# Changing an antibody Fv against an acyl carrier protein

The binder covered a mostly helical surface in the C-terminal half of an acyl carrier protein from Alphaproteobacteria, along with a loop from earlier in the chain. Much of this surface consisted of small side chains, while at one end a methionine sat among long, charged ones.

Target sequence: MNMDTVSERMSRVMAAKMQVAPDRITSSARLDELGATSIDMVETIMALEDEFKVEIPDAAAEKFHTVGDVEAFLSSRERMKRESSETAPGPNLAR

Starting Fv: VH: QVQLVQSGAELKKPGASVKLSCKASGYTFTDYIMSWVKQATGQGLEWIGEIDPSSGRSYYNEKFKGRATLTADKSTSTAYMELRSLRSEDSAVYFCARQDFTLIFAIWGTGTTVTVSS VL: DIQMTQSPSSLSASVGDRVTITCKASDHISIKLAWYQQKPGQAPRLLISGASTRETGVPSRFSGSGTGKDYTLTISSLQPEDFATYYCQQFKDDLLTFGGGTKVEIK

Modelled complex:
């Protein structure tokens, strides 16, 4: 069970994949100013998908300009996952 | 051109239910979360909740949880909000709004006026 | 939950005036704030995201600023089409909340 916030988990992945100091990863920080190459961005998106077990559509990735944009997307997906786990029992389709 | 077209005005009595529709066109319906927002006459905006049309998952403002139900029909690209046990304070304009990937609302529906009166 | 306190609730102004509207959040929202304009009978229109980023097509007379808990929308020279109600919205928390609105009326 991961007890870290969305921001903490996201920042850890971004710092590692973009090779930047964690204190550079603020909500207002622009992704293109963090020095990320297009290859670094693809790898960062893939790592975020793996960390959060979420799909990030190309349309969403194209809209990300700041760290805060990424955080907002991930936060939205996380709250709906949490709500569905608690309130929407899955169909019992097991054999 | 992206459009959200909502169903027509509703007149209801206290205790009834209402189900509002929001038909999306001009984009891939399942790519974006849909939110619903209430605006009582002459008042501010209040977020009701959201639904992901691709999964059917939803998240509610606690104030509306238990009375509001959000659904989506992928085959018709239509989102729905049902509000049960209507009261006079539910009289409002209800908007659907397509949630941008960063949780802001650039695309809004036309709004549906619900009037609850005895 | 994060409450947004918007002030003033209404103001009267003339064409050409500089107008400043404020929103105070009950907790730090780290610039996760948007501003909307709404005219009677219409849906809200997004003006500014990320506290200060103007949306495409929004005139440069609209500007946003702020950090932490305190945010402002400024209209540098009010035009006839700017008489409307303005709302802030925070998106830091799971519960999305709006300010109470500021109605800008012709003097």
């Amino acid at each position: 069970m991961n007890m870290d916030t969305v921001s903490e988990r996201m920042s850890r992945v971004m710092a590692a994949k973009m090779q930047v100091a964690p204190d550079r990863i603020t909500s207002s920080a622009r992704l293109d100013e963090l020095g990320a190459t297009s290859i670094d961005m693809v790898e960062t998106i893939m790592a975020l998908e793996d960390e959060f077990k979420v799909e990030i559509p190309d349309a969403a990735a194209e809209k990300f300009h700041t760290v805060g944009d990424v955080e907002a997307f991930l936060s939205s997906r996380e709250r709906m996952k949490r709500e569905s786990s608690e309130t929407a029992p899955g169909p019992n389709l097991a054999r | 051109q992206v459009q959200l077209v909502q169903s027509g005005a509703e007149l209801k009595k206290p205790g009834a239910s209402v189900k509002l529709s929001c038909k999306a066109s001009g984009y891939t319906f399942t790519d974006y979360i849909m939110s619903w927002v209430k605006q009582a006459t002459g008042q501010g905006l209040e977020w009701i909740g959201e639904i992901d049309p691709s999964s059917g998952r939803s998240y509610y403002n606690e104030k509306f949880k238990g009375r509001a139900t959000l659904t989506a029909d992928k085959s018709t690209s239509t989102a729905y909000m049902e509000l049960r046990s209507l009261r006079s304070e539910d009289s409002a304009v209800y908007f659907c709004a397509r949630q941008d990937f960063t949780l802001i609302f650039a695309i809004w529906g036309t709004g549906t006026t619900v009037t609850v009166s005895s | 939950d994060i409450q947004m306190t918007q002030s003033p609730s209404s103001l009267s102004a003339s064409v050409g005036d500089r107008v400043t509207i404020t929103c105070k959040a009950s907790d730090h929202i780290s610039i996760k704030l948007a501003w909307y304009q709404q005219k009677p009978g219409q849906a809200p229109r997004l003006l500014i995201s990320g506290a200060s980023t103007r949306e495409t097509g929004v005139p440069s007379r609209f500007s946003g600023s702020g950090t932490g808990k305190d945010y402002t929308l400024t209209i540098s020279s009010l035009q006839p089409e700017d008489f409307a109600t303005y709302y802030c919205q925070q998106f830091k928390d799971d519960l999305l909340t709006f300010g109470g609105g500021t109605k800008v009326e012709i003097k």

Binder residues are marked heavy or light and numbered sequentially along each chain, not by an antibody scheme. Every structure and change in binding below is a computational prediction, not an experimental observation. Each mutant was built on and compared with the template, meaning the best design up to that point.

## 1. Heavy Q99K

Heavy Q99K, in CDR-H3, was predicted to be strongly deleterious. The glutamine had made a hydrogen bond to target S76, whereas the lysine mutant could not be placed reliably on the target. A longer, positive side chain near target R79 may have been hard to accommodate in this loop. The starting design remained the template.

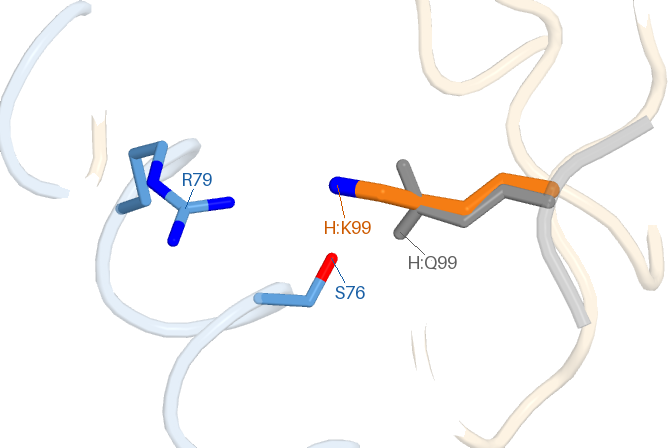
Heavy Q99K beside target S76 and R79, with the old side chain in gray, the new one in orange and target residues in blue. In every panel, a dashed line is a polar contact in that particular model; the text follows the consensus of the predictions, so the two can differ.

## 2. Heavy Q99S

Serine at the same position, heavy Q99S, was predicted to be neutral and was not kept. It lost the hydrogen bond to target S76, and light D94 lost its backbone hydrogen bond to target R79. Apparently neither bond was essential, which suggests that the lysine had done more than remove a contact.

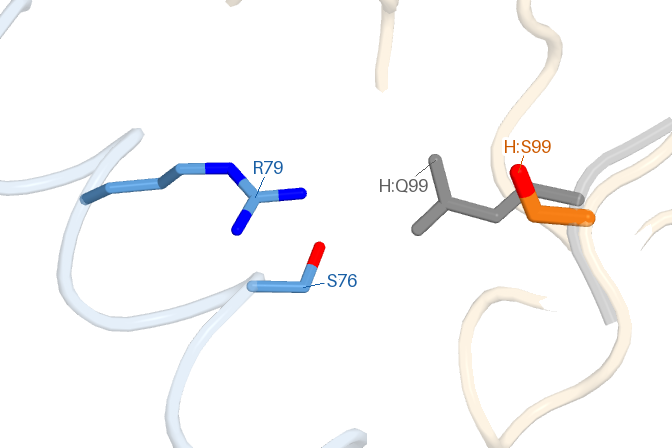
Heavy Q99S with target S76 and R79.

## 3. Light K32F

The CDR-L1 mutant light K32F was expected to be a much stronger binder. Lysine had formed a salt bridge with target E71, while phenylalanine lay against target S27, G68 and E71. The backbone hydrogen bond from light D94 to target R79 disappeared.

Glycine and serine leave a shallow surface that a flat ring can cover, and that packing probably outweighed a salt bridge competing with water. This mutant became the template.

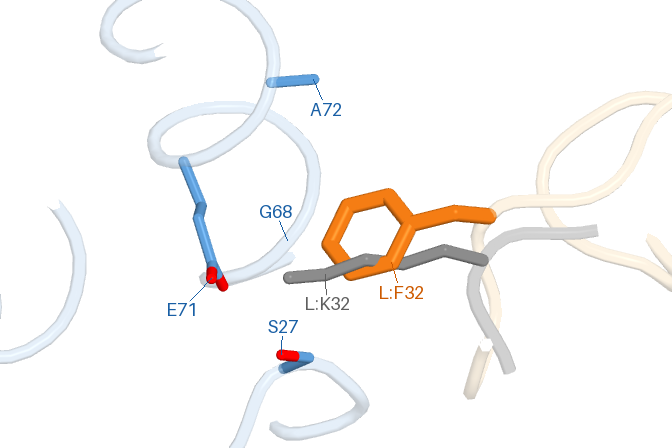
Light K32F with target S27, G68, E71 and A72.

## 4. Heavy Q99K

Tried on the template carrying light F32, heavy Q99K was predicted to be highly deleterious and was dropped. The hydrogen bond to target S76 went, and the lysine found no lasting partner. Elsewhere, heavy I33 left target R77, heavy K65 lost its salt bridge with target E83, and light F32 traded target S27 for A72. Such scattered effects suggest that the whole Fv had shifted.

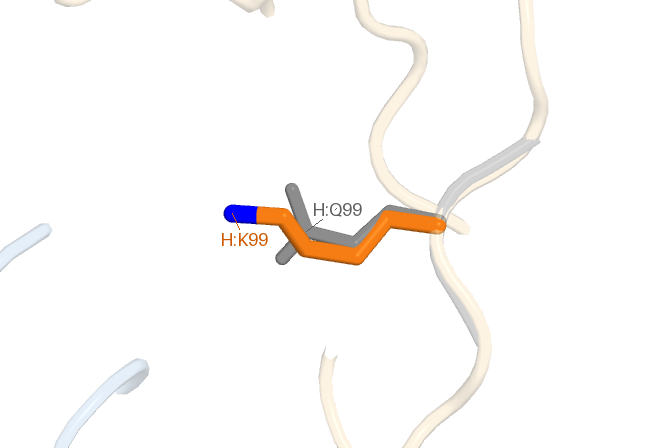
Heavy Q99K, with the previous binder overlaid on the new pose and no target residue near enough to draw.

## 5. Heavy I33V/D100S and light L96F

Together, heavy I33V/D100S and light L96F were expected to leave binding about the same. In CDR-H1, the shorter valine kept target M80 but no longer reached R77. In CDR-H3, serine gave up the aspartate's marginal contact with target K63. In CDR-L3, phenylalanine rested against target R79, which leucine had only grazed, and heavy R57 picked up target K81.

Gains and losses may have cancelled, or each may have been small. None of the changes was carried forward.

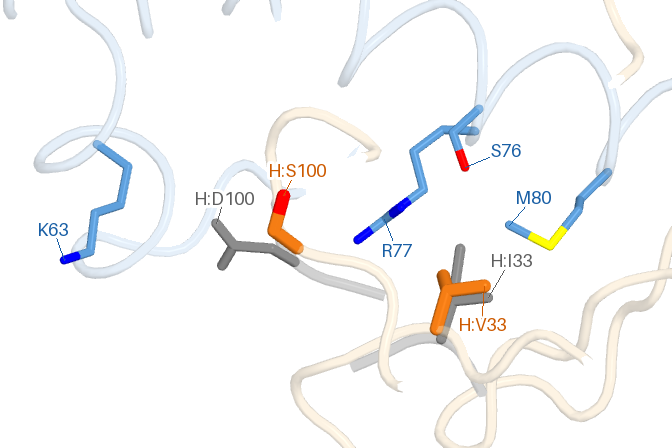
Heavy I33V/D100S with target K63, S76, R77 and M80.

## 6. Heavy I104P

The prediction for heavy I104P, in CDR-H3, was neutral. Neither isoleucine nor proline held a contact with the target. Light F32 added packing against target A72, but with no clear predicted benefit, so the template stayed as it was.

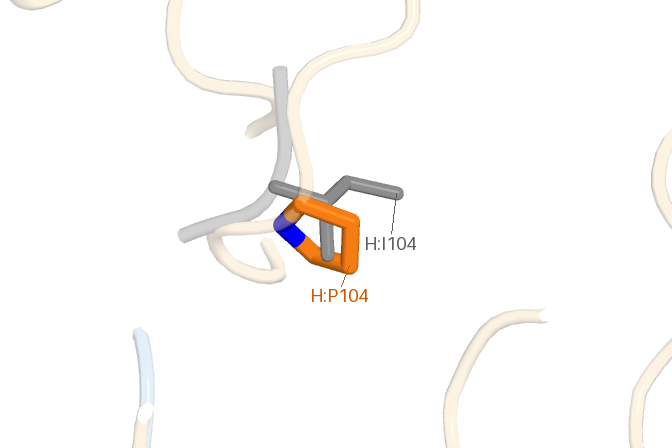
Heavy I104P, with no target residue close enough to show.

## 7. Heavy S54G

Heavy S54G, in CDR-H2, was predicted to be neutral. The position had no persistent target contact before or after, and the loop seemed to tolerate glycine's extra flexibility. The template kept serine.

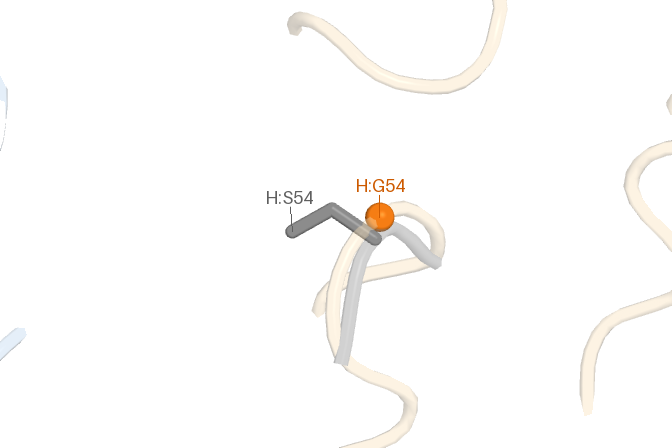
Heavy S54G, with no target residue within drawing range.

## 8. Light I31H

With light I31H, the Fv was expected to be a weaker binder. This CDR-L1 isoleucine had packed against target S27 and S28, and histidine maintained neither contact. A branched aliphatic group presumably fitted that loop better than a flat, more polar ring. Isoleucine stayed.

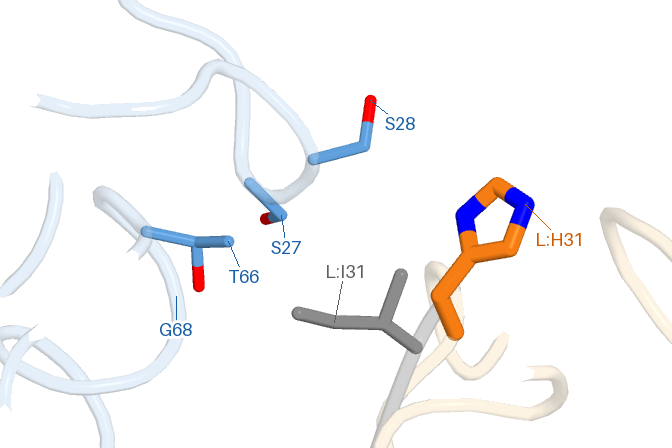
Light I31H with target S27, S28, T66 and G68.

## 9. Light F91L

Light F91L, in CDR-L3, was expected to bind about as well as the template and was not adopted. The phenylalanine had rested on target A72, while leucine made no consistent contact. That small patch of packing apparently contributed little.

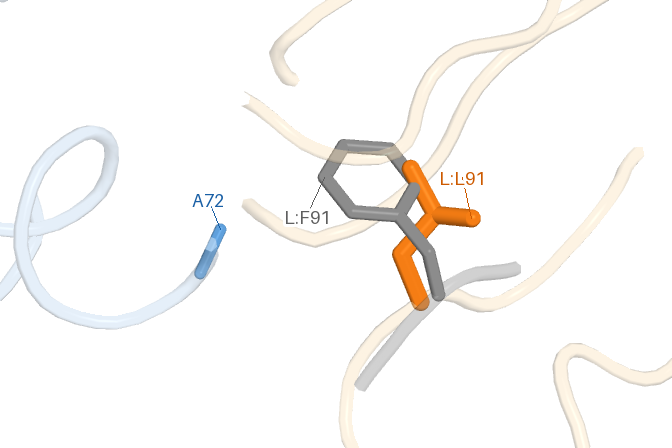
Light F91L with target A72.

## 10. Heavy D100A/T102I and light D94S

Combining heavy D100A/T102I with light D94S was predicted to be severely deleterious. In the template, heavy D100 had brushed target K63, heavy T102 had packed against target D69, and light D94 had lain against target R79 while forming a salt bridge with R82.

The mutant had no dependable bound structure and was discarded. Removing acids near basic target residues and placing a nonpolar group beside an aspartate could both have cost something, but their effects could not be separated.

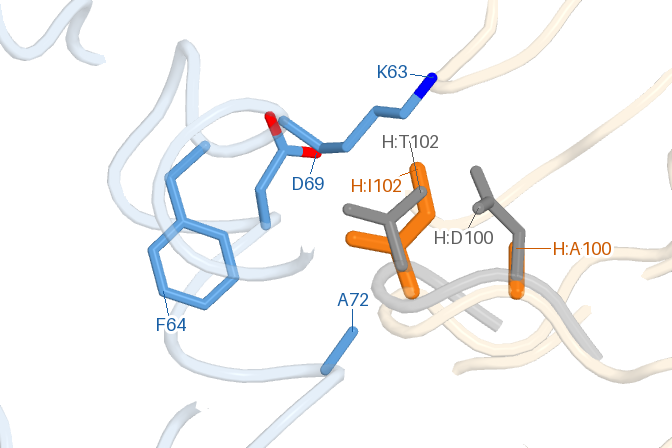
Heavy D100A/T102I with target K63, F64, D69 and A72.

## 11. Heavy Y59E

A much weaker binder was expected from heavy Y59E, in CDR-H2. Tyrosine had packed against target R79 and E83. Glutamate still reached both, but it brought a negative charge close to target E83, which also lost its salt bridge with framework residue heavy K65. Repulsion was a likely cause, perhaps along with the loss of the broad aromatic surface. Tyrosine was retained.

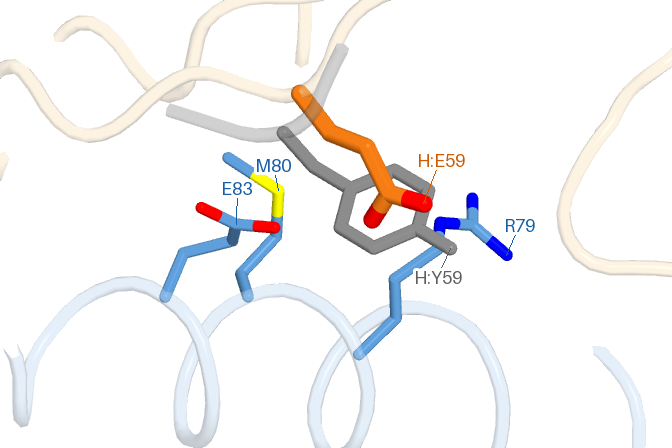
Heavy Y59E with target R79, M80 and E83.

## 12. Heavy S58E

One residue earlier, heavy S58E was predicted to be neutral and was left behind. Serine and glutamate both merely skimmed target M80 and E83. An added charge seemed to matter little at a position so loosely engaged with the target.

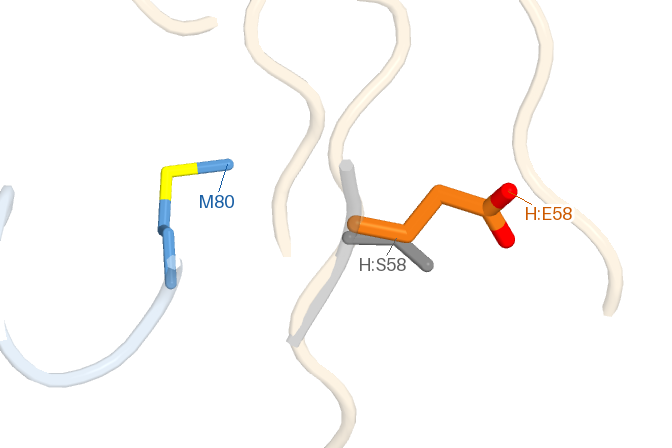
Heavy S58E with target M80.

## 13. Light D94F

Light D94F, in CDR-L3, was predicted to be deleterious. Phenylalanine kept the packing against target R79 and added a backbone hydrogen bond to it, but replaced the salt bridge to target R82 with packing alone. Heavy Q99 gained a hydrogen bond to target R79, while heavy I33 lost target R77 and heavy K65 lost its salt bridge with target E83.

The new contacts apparently could not substitute for a negative charge beside these arginines, and the aspartate stayed.

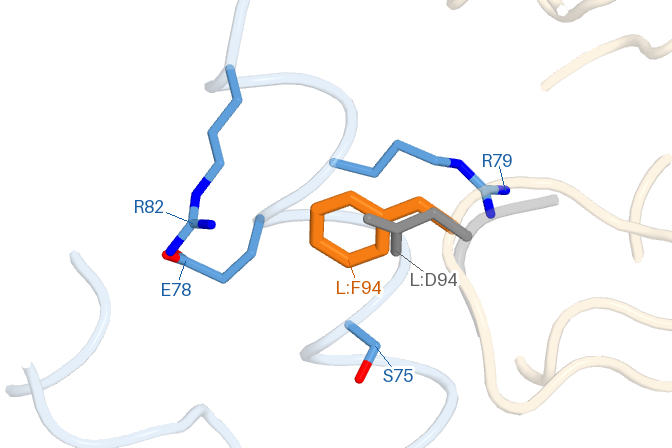
Light D94F with target S75, E78, R79 and R82.

## 14. Heavy E50S

The CDR-H2 mutant heavy E50S was expected to be a far weaker binder and was set aside. Glutamate had formed a salt bridge with target R79 and packed against M80, whereas serine retained only a glancing contact with the methionine.

Light D94 also lost its salt bridge with target R82, heavy L103 came away from target A72, and light F32 exchanged target S27 for A72. The glutamate's pairing with target R79 probably helped hold the wider interface in position.

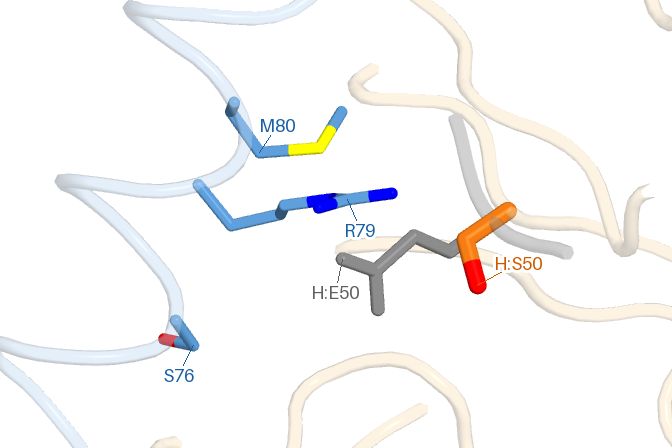
Heavy E50S with target S76, R79 and M80.

## 15. Heavy S54G/Q99K/L103G

Heavy S54G/Q99K/L103G was predicted to be beneficial, and all three changes entered the template. Heavy G54, like the serine before it, had no stable target contact. Heavy K99 preserved the hydrogen bond to target S76 despite lying near the positive target R79. Heavy L103 had packed against target A72 and S76, but glycine only grazed A72. Heavy I33 gained contact with target S76.

Lysine had twice been predicted to be very costly with heavy L103 present, and heavy S54G alone had looked neutral. One reading is that removing the leucine gave CDR-H3 the room or flexibility to accept lysine. Heavy L103G was never tried alone, however, so the gain can be assigned only to the combination.

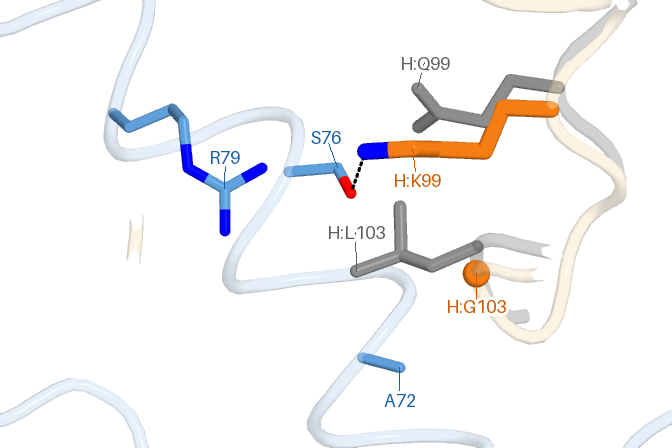
Heavy Q99K/L103G with target A72, S76 and R79.

## 16. Heavy E50D

Heavy E50D was predicted to be strongly deleterious and was not kept. Glutamate had paired with target R79 and lain against M80, but no trustworthy binding arrangement emerged with aspartate. Because aspartate has the same charge and is one methylene shorter, reach and geometry probably mattered as well as charge.

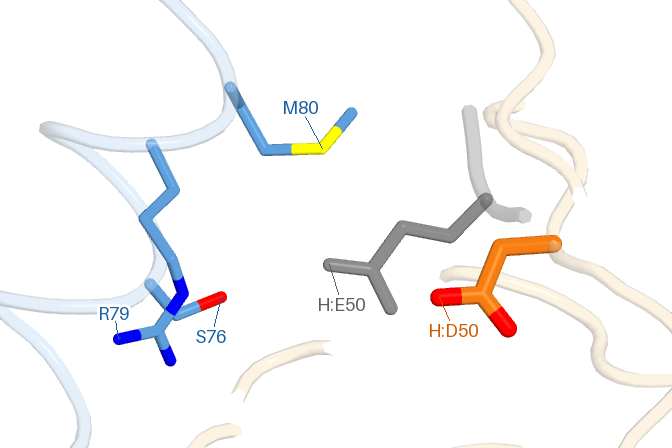
Heavy E50D with target S76, R79 and M80.

## 17. Heavy D31W/E50Y and light F32K

The mutant with heavy D31W/E50Y and light F32K was expected to bind much more weakly, and it could not be positioned with confidence. Heavy D31, in CDR-H1, had scarcely reached target R77. Heavy E50 had engaged target R79 and M80, and light F32 had covered target S27, G68 and E71.

Earlier mutants made the loss of the glutamate and the phenylalanine plausible causes, while the tryptophan's own effect remained unknown. The template was unchanged.

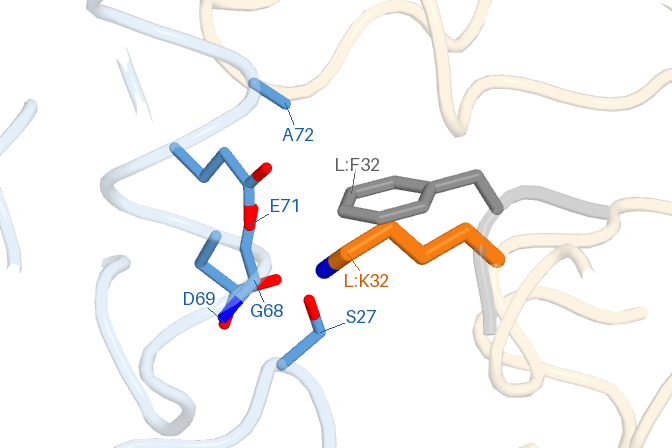
Light F32K, overlaid on the earlier design's pose, with target S27, G68, D69, E71 and A72.

## 18. Heavy I104P

On the template now carrying heavy S54G/Q99K/L103G, heavy I104P was predicted to be beneficial and was kept. Neither side chain made a lasting target contact, and light F32 gained target A72. The same had happened in mutant 6 with no predicted gain, so the contacts did not explain the difference. Proline may have restrained a loop made more flexible by the adjacent heavy G103.

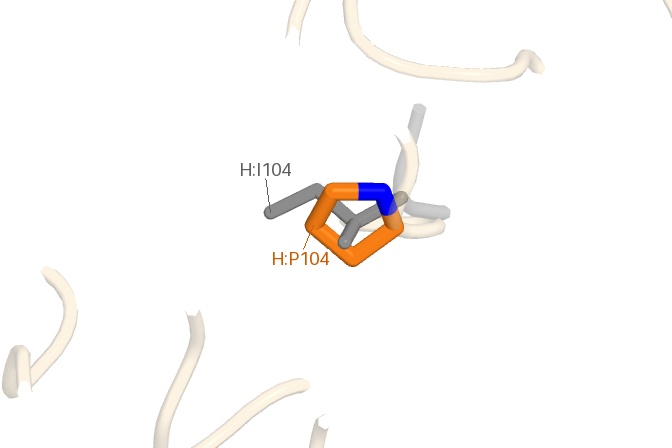
Heavy I104P, with no target residue near enough to appear.

## The final design

Mutant 18 was the best overall and was expected to be a much stronger binder than the starting Fv. It carried light K32F and heavy S54G/Q99K/L103G/I104P, and its interface was modelled with confidence.

Final Fv: VH: QVQLVQSGAELKKPGASVKLSCKASGYTFTDYIMSWVKQATGQGLEWIGEIDPGSGRSYYNEKFKGRATLTADKSTSTAYMELRSLRSEDSAVYFCARKDFTGPFAIWGTGTTVTVSS VL: DIQMTQSPSSLSASVGDRVTITCKASDHISIFLAWYQQKPGQAPRLLISGASTRETGVPSRFSGSGTGKDYTLTISSLQPEDFATYYCQQFKDDLLTFGGGTKVEIK

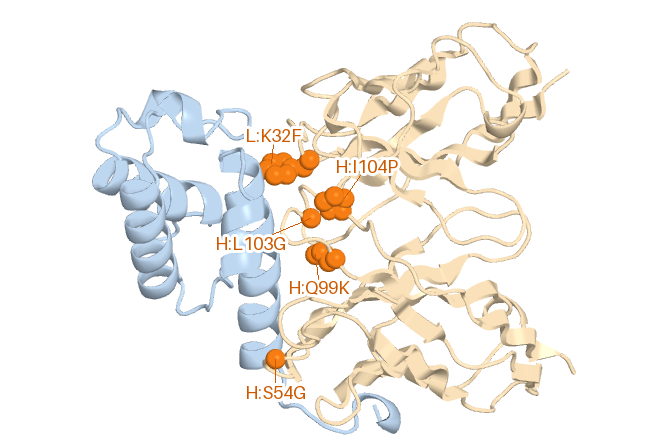
The whole final complex, with the target in pale blue, the binder in pale orange and side chains that differ from the start as orange spheres.

## What this target wants from a binder

At the charged end of the site, the predictions favored acids facing the arginines: glutamate at heavy 50 for target R79, and aspartate at light 94 for target R79 and R82. Next to target E83, they preferred the uncharged tyrosine at heavy 59 over an acid. Heavy I33, E50, D52 and R57 surrounded target M80 in the final model.

Over the small residues, the predictions favored nonpolar packing. Phenylalanine at light 32 covered target S27, G68, E71 and A72, and isoleucine at light 31 met target S27 and S28. Heavy F101 lay on target P57, A59, A60 and F73, although it was never varied.

In CDR-H3, they favored heavy K99, G103 and P104 as a set, in a design that also had heavy G54. None of these made an evident favorable contact in the final model, so the benefit may have come from loop shape.

The changes to avoid, by these predictions, were shortening heavy E50, putting glutamate at heavy 59, removing the charge at light 94, placing histidine at light 31 or lysine at light 32, and introducing heavy K99 on its own with heavy L103 still in place.